The target was an HTH domain-containing protein from Bacillota.

Target sequence: MRDEQLLAYLKGSCSGRKNRVGGTELERTLHVSGTDLRKLVNQLRRKTHPIASDRSGYFYATTAGEVYDTIRQLKRMAAGLEAAINGLERSMDRFREDEEAGHG

Starting minibinder sequence: SEEEEFARLLVSKVAEHPDYIKLMKKASKSEKKMFIRDIREFLFDFALDGGFQSSIEDFIKDFEDFLKKFKKKIKRERAKR

Structure prediction before any mutation:
């Protein structure tokens, strides 16, 4: 199980913020692409494992504070994405207007 | 915040991409809605699952793969008519 390999590595070698590991290093160590690594992290988080992260990398959380910091980062990212995607969707209406004078 | 700035950067790379622009100029209303639903899932997966720790070049590669898959999806849907 590839997500079990990631979990074991993070718990064994990357426990706590001081031992965080970068995404590129994880890709090399586990022989996975960046896309696959992100999928594995998501799978572990959905299984309720406390996989923390910051700009510099990933680690297995050892304190509630580390988990809360990660949650706060993710919430800010989600809010930013919602706002940006809403803008993208509004911009698509300009394409529709340019191609069709009328609407249904 | 750095997270909000990153989110805007990702979406700007989508909006400026030539293949995106070409696709959306010809897309139907329902295809545009489908794109928004699919791109939302893609962006959230990328950004929330470690994209902040990735390069913008990695994002562009993943987005181009997403576009390829989306183009195949709408070609199949159009062929059903």
């Amino acid at each position: 199980m590839r997500d079990e390999q990631l979990l074991a590595y993070l718990k064994g070698s990357c426990s706590g913020r001081k031992n965080r590991v970068g995404g590129t290093e994880l890709e090399r160590t586990l022989h996975v692409s960046g896309t696959d690594l992100r999928k594995l992290v998501n799978q572990l988080r959905r299984k309720t494992h406390p996989i923390a992260s910051d700009r510099s990398g990933y680690f297995y959380a050892t304190t509630a504070g580390e988990v809360y910091d990660t949650i706060r980062q993710l919430k800010r990212m989600a809010a930013g994405l919602e706002a940006a995607i809403n803008g993208l969707e509004r911009s698509m209406d300009r394409f529709r207007e340019d191609e069709e004078a009328g609407h249904g | 915040s750095e997270e909000e700035e990153f989110a805007r950067l990702l979406v700007s790379k989508v909006a400026e991409h030539p293949d995106y622009i070409k696709l959306m100029k010809k897309a139907s209303k329902s295809e545009k809605k489908m794109f928004i639903r699919d791109i939302r899932e893609f962006l959230f997966d990328f950004a929330l699952d470690g994209g902040f720790q990735s390069s913008i070049e990695d994002f562009i590669k993943d987005f181009e793969d997403f576009l390829k898959k989306f183009k195949k999806k709408i070609k199949r849907e159009r062929a059903k008519r």

All structures and effects on binding described here were computed predictions, not laboratory measurements.

The F6Y candidate was predicted to bind about as well as the starting design, which remained the lead. Either ring in the binder's first helix lay against target M77, so the added hydroxyl appeared to offer little.

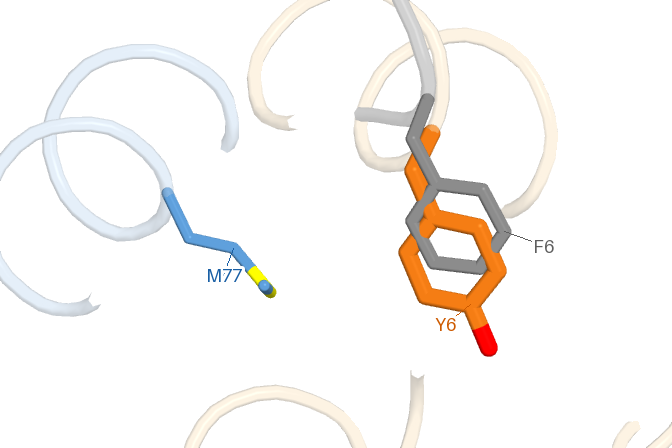
F6Y beside target M77, with the old side chain in gray, the new one in orange and the target in blue. The close-ups each come from a single predicted structure, whose polar contacts are dashed; only those that persist from model to model count as bonds in the text.

F44K/F46Y/D49G was predicted to stabilize binding and became the current lead. In binder helix 3, G49 traded aspartate's contacts with target R38 and N42 for backbone hydrogen bonds to target N42 and Y58. Binder Y46 stayed against target R38, while K44 gave up most of phenylalanine's contact with target A78, L81, E82 and I85. The new bonds may have outweighed that loss, but the mutations were not separated here.

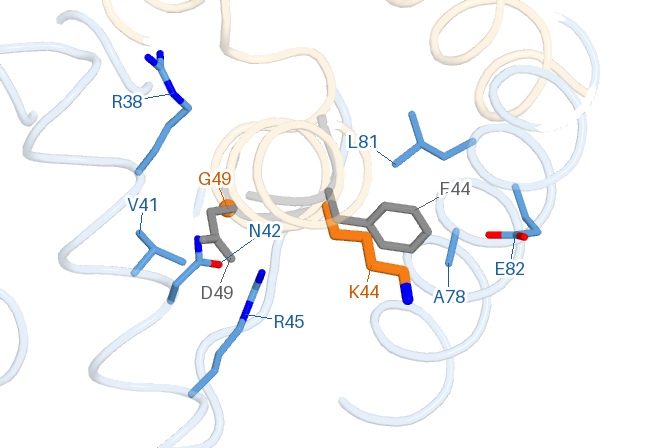
D49G and F44K with target R38, N42, A78, L81 and E82.

Y20D yielded a looser predicted binder than the current lead. The helix 2 tyrosine had covered target L88 and M92, whereas the short, charged aspartate made no lasting contact, probably leaving this hydrophobic patch exposed.

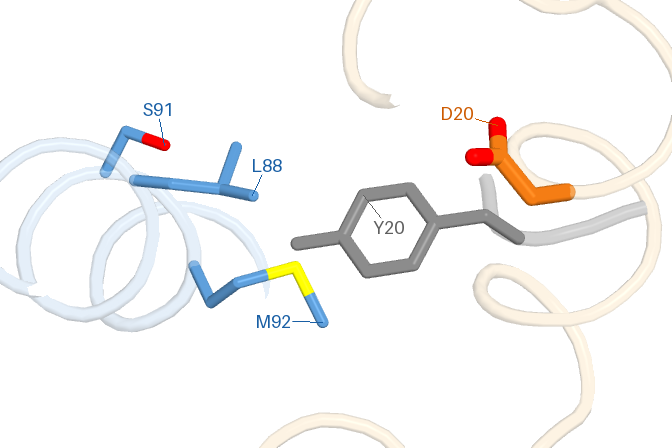
Y20D near target L88, S91 and M92.

The E3R/G50Y candidate was modelled as a worse binder than the current lead. Binder R3 still met target Q73, R76 and M77 but brought a positive charge close to target R55. Binder position 50 only grazed the target with either residue. Repulsion was a plausible cause, although removing a flexible loop glycine may also have mattered.

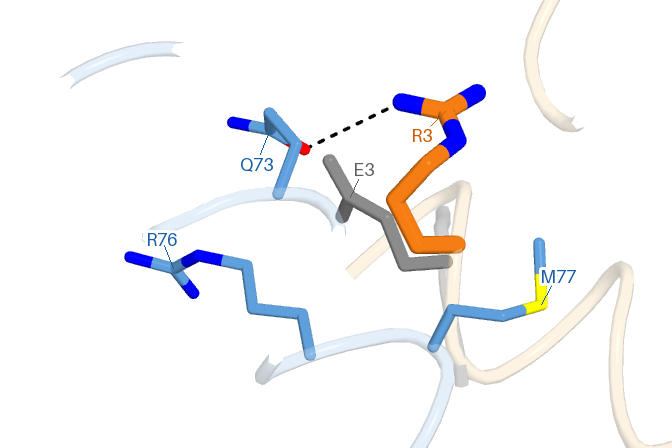
E3R with target Q73, R76 and M77.

The computed effect of F52W was stabilizing for binding, and it was carried forward. The loop phenylalanine had rested on target R55, and the larger tryptophan also reached target D54 and M77, which likely explained the gain. Binder Q53 moved a hydrogen bond from the backbone of target R55 to that of D54, and binder D58 gained a salt bridge to target R38.

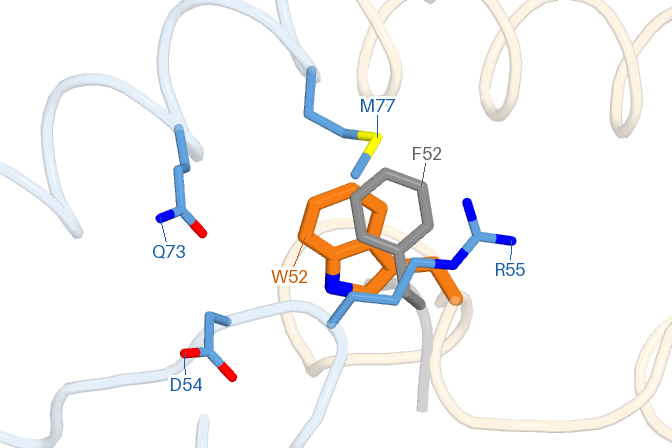
F52W among target D54, R55, Q73 and M77.

Introducing D58I/D62H gave weaker predicted binding than the current lead. Both helix 4 aspartates had formed salt bridges with target R38. Binder I58 lost steady contact, and H62 hydrogen-bonded to that arginine but no longer to target T35, suggesting that negative charge suited this region.

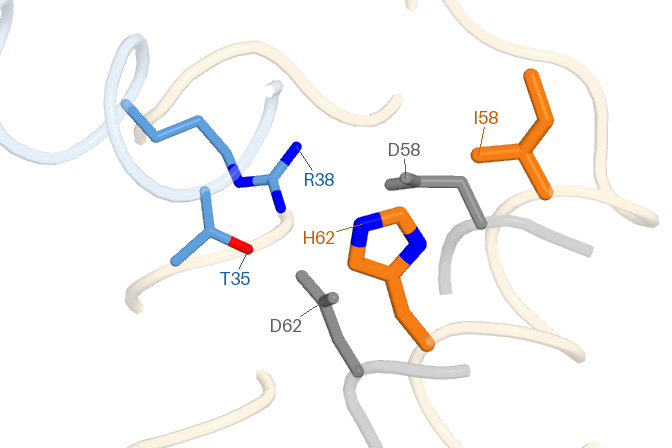
D58I and D62H with target T35 and R38.

The E3G/V11I/L43P candidate was predicted to bind far worse than the current lead. Binder G3 lost nearly all contact with target Q73, R76 and M77, and P43 lost target I85, although I11 extended its hydrophobic contacts. Glycine and proline both tend to destabilize helices, so either could have contributed.

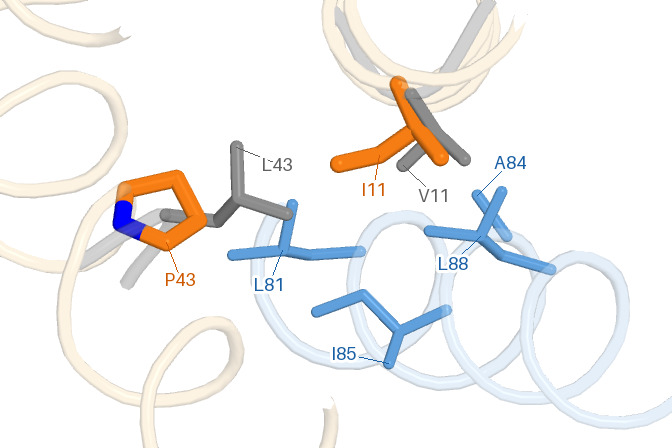
V11I and L43P with target L81, A84, I85 and L88.

E4K/K26R/Q53R was computed to be strongly destabilizing for binding relative to the current lead. Binder Q53 had hydrogen-bonded to the target backbone at G23, D54 and G57, whereas arginine kept only a contact with target R55. Binder positions 4 and 26 had little or no contact before or after, making the lost glutamine the likeliest cause.

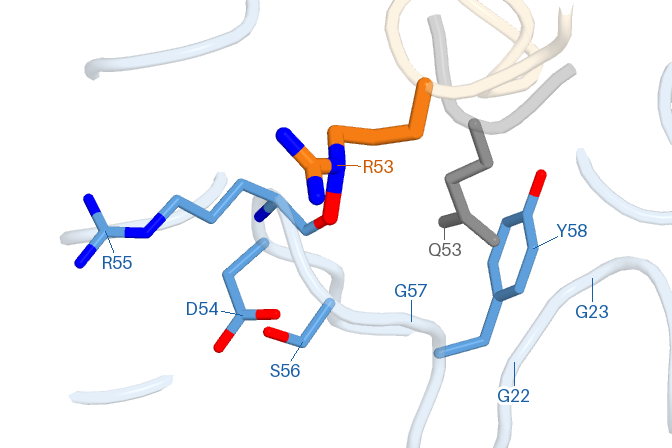
Q53R with target G22, G23 and D54 through Y58.

D58E yielded predicted binding on a par with the current lead and was not retained. The longer acid preserved the salt bridge to target R38 but also approached the like-charged target E27, with no evident net benefit.

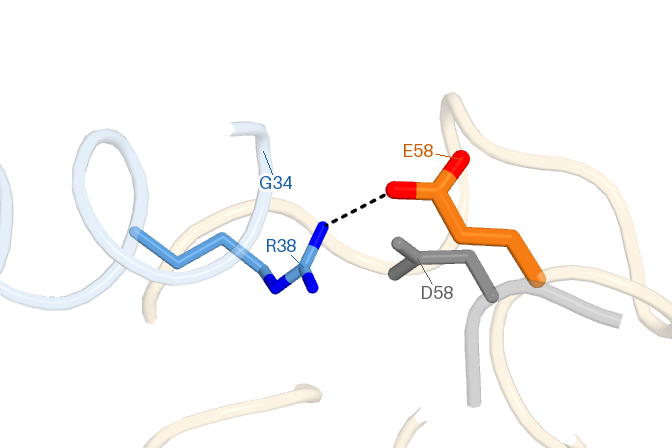
D58E near target G34 and R38.

The K44G candidate was modelled to bind about as well as the current lead, which kept its lysine. Both residues merely brushed target L81, so this side chain seemed to contribute little.

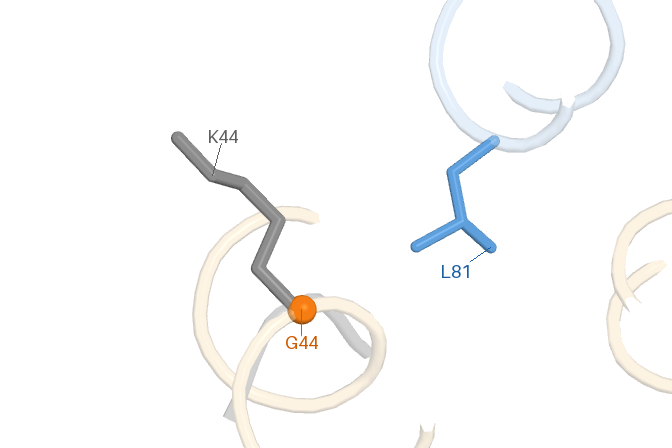
K44G beside target L81.

F6Y/E41K was predicted to stabilize binding, and both mutations entered the current lead. Binder Y6 lay against target M77 as phenylalanine had, position 41 made no steady contact with either residue, and binder S54 and D58 lost their bonds to target R38. These contacts did not explain the gain. The earlier neutrality of F6Y pointed to E41K or the combination, but that comparison came from a different lead.

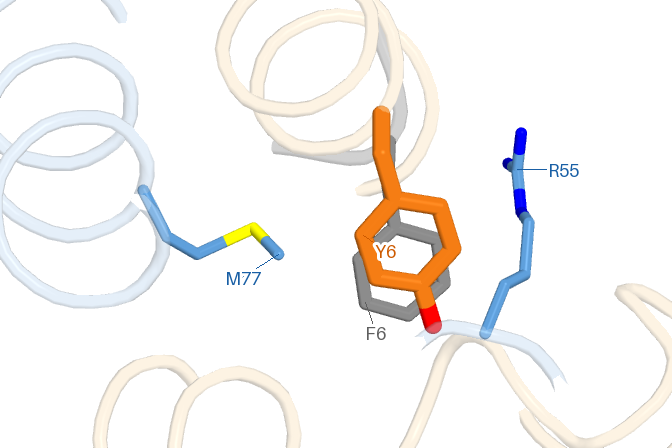
F6Y with target R55 and M77.

Applied to the current lead, Q53Y produced a much looser predicted binder. Tyrosine touched target G23 and Y58 and hydrogen-bonded to target E27, but the bonds to the target backbone at G23, D54 and G57 disappeared. A bulky ring apparently could not replace the glutamine amide, which can donate and accept several hydrogen bonds at once.

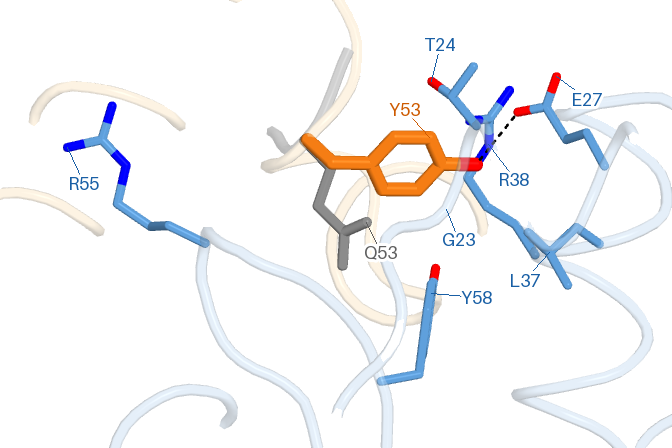
Q53Y with target G23, E27, R55 and Y58.

The K25L/K32S/W52E candidate was expected to bind far worse than the current lead. Binder L25 still met target F95, but S32 scarcely reached target M92, and E52 lost target D54 and M77. Neighbouring binder Q53 also lost part of its hydrogen bonding. Removing the tryptophan may have unsettled the loop, although its share was not isolated.

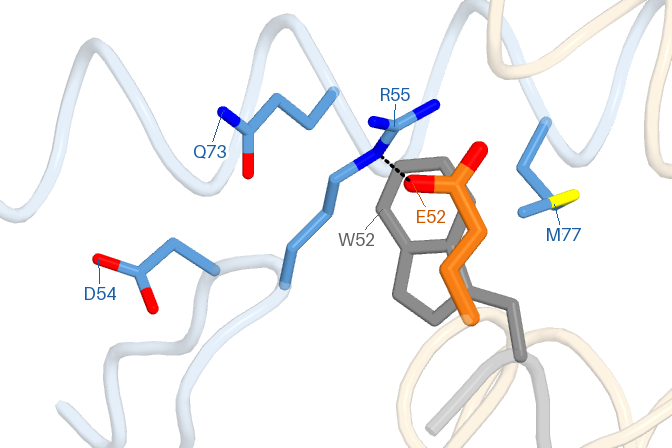
W52E among target D54, R55, Q73 and M77.

The modelled effect of L43W on the current lead was strongly destabilizing for binding. Tryptophan kept leucine's contact with target I85 and added L81, but binder L48 lost target M77 and A78, and binder D45 lost its backbone hydrogen bond to target N42. The large ring probably shifted helix 3 out of position.

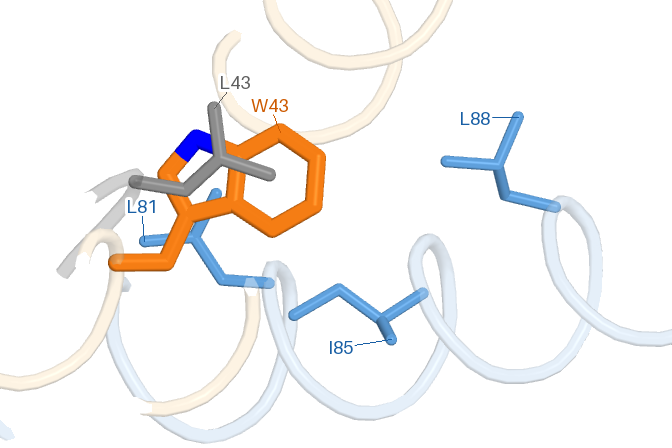
L43W with target L81, I85 and L88.

Y46F gave looser predicted binding than the current lead. Both rings lay against target R38, but binder W52 lost contact with target D54, and binder Q53 with target R55. This reversion suggested that the hydroxyl helped, perhaps indirectly, and that F46Y had contributed to the earlier gain.

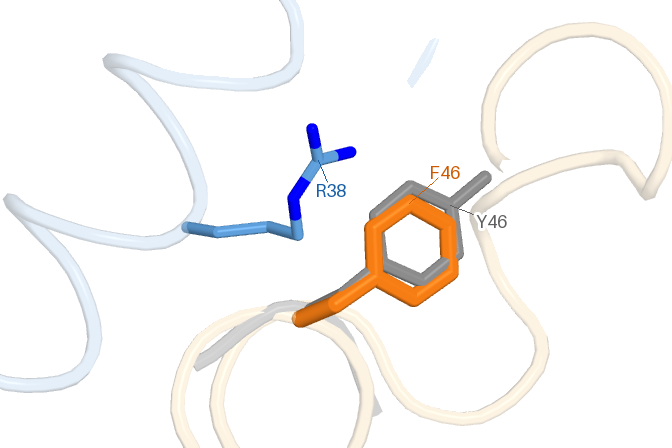
Y46F beside target R38.

The A7L/Y20Q/L48Q candidate was computed to be a far worse binder than the current lead. Binder L7 additionally reached target M77, but Q20 lost target L88 and M92. Binder Q48 kept its backbone hydrogen bond to target R45 while losing target L74, M77 and A78. Polar side chains at two hydrophobic patches were a likely cause, though crowding by L7 could not be excluded.

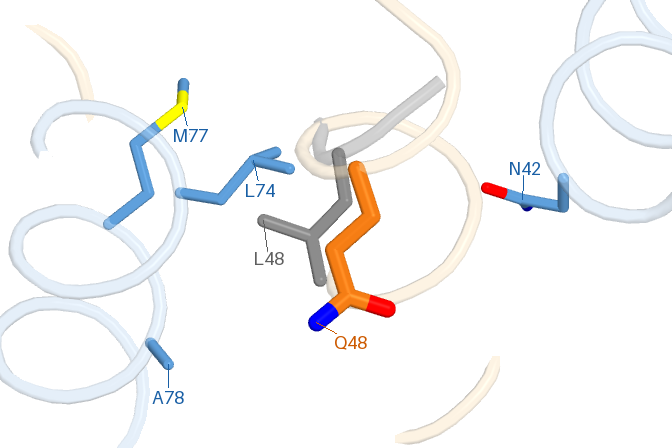
L48Q with target N42, L74, M77 and A78.

Y46L was predicted to destabilize binding greatly compared with the current lead. Leucine still touched target R38, but binder D45 and L48 lost the same contacts as with L43W. A flat aromatic ring against the arginine may have been needed to seat the end of helix 3.

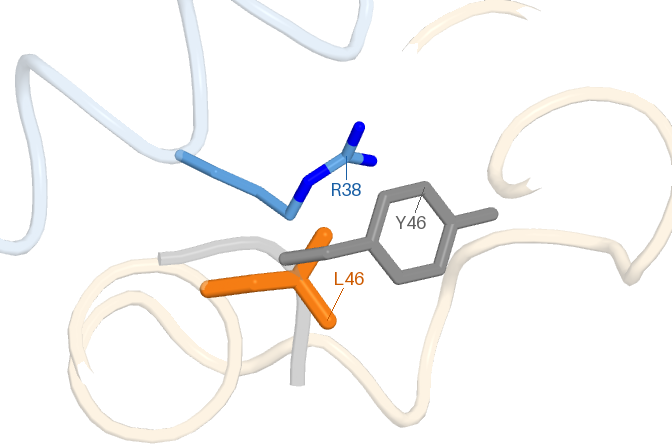
Y46L beside target R38.

The best design overall carried F6Y/E41K/F44K/F46Y/D49G/F52W. It was predicted to bind far better than the starting design, and its interface was modelled with confidence.

Final sequence: SEEEEYARLLVSKVAEHPDYIKLMKKASKSEKKMFIRDIRKFLKDYALGGGWQSSIEDFIKDFEDFLKKFKKKIKRERAKR

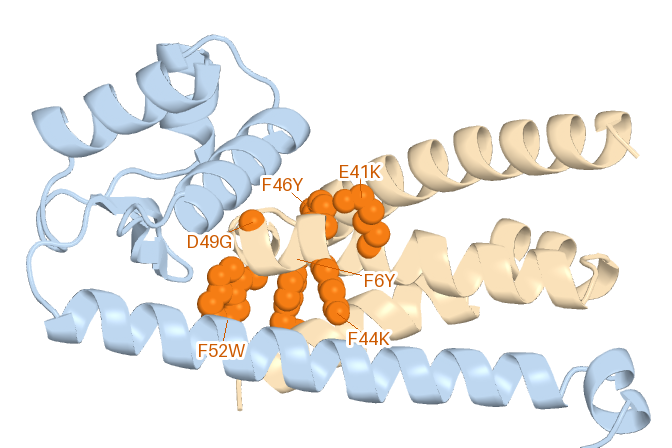
The final complex, with the target in pale blue, the binder in pale orange and side chains that differ from the start as orange spheres.

For this target, the predictions favored a binder loop with tryptophan at 52, spanning target D54, R55 and M77, and glutamine at 53, bonding to the target backbone. Around target R38, they favored tyrosine at binder position 46 and negative charge on helix 4, where D62 held the final salt bridge. The target's hydrophobic face from L74 to M92 was best matched by binder L48, L43 and Y20. Binder G49 supplied a backbone hydrogen bond, though its benefit was never isolated. There was latitude at binder positions 6 (phenylalanine or tyrosine), 44 (lysine or glycine) and 58 (either acid).

The predictions argued against replacing binder Q53 or Y46, placing an acid at 20, or forcing a bulky ring into 43. Less directly, combined mutations argued against polar residues at 48 and 52, positive charge at 3, and helix-weakening residues at 3 or 43. Added contacts were not favored when they came at the expense of those made by the end of helix 3 and the loop that followed it.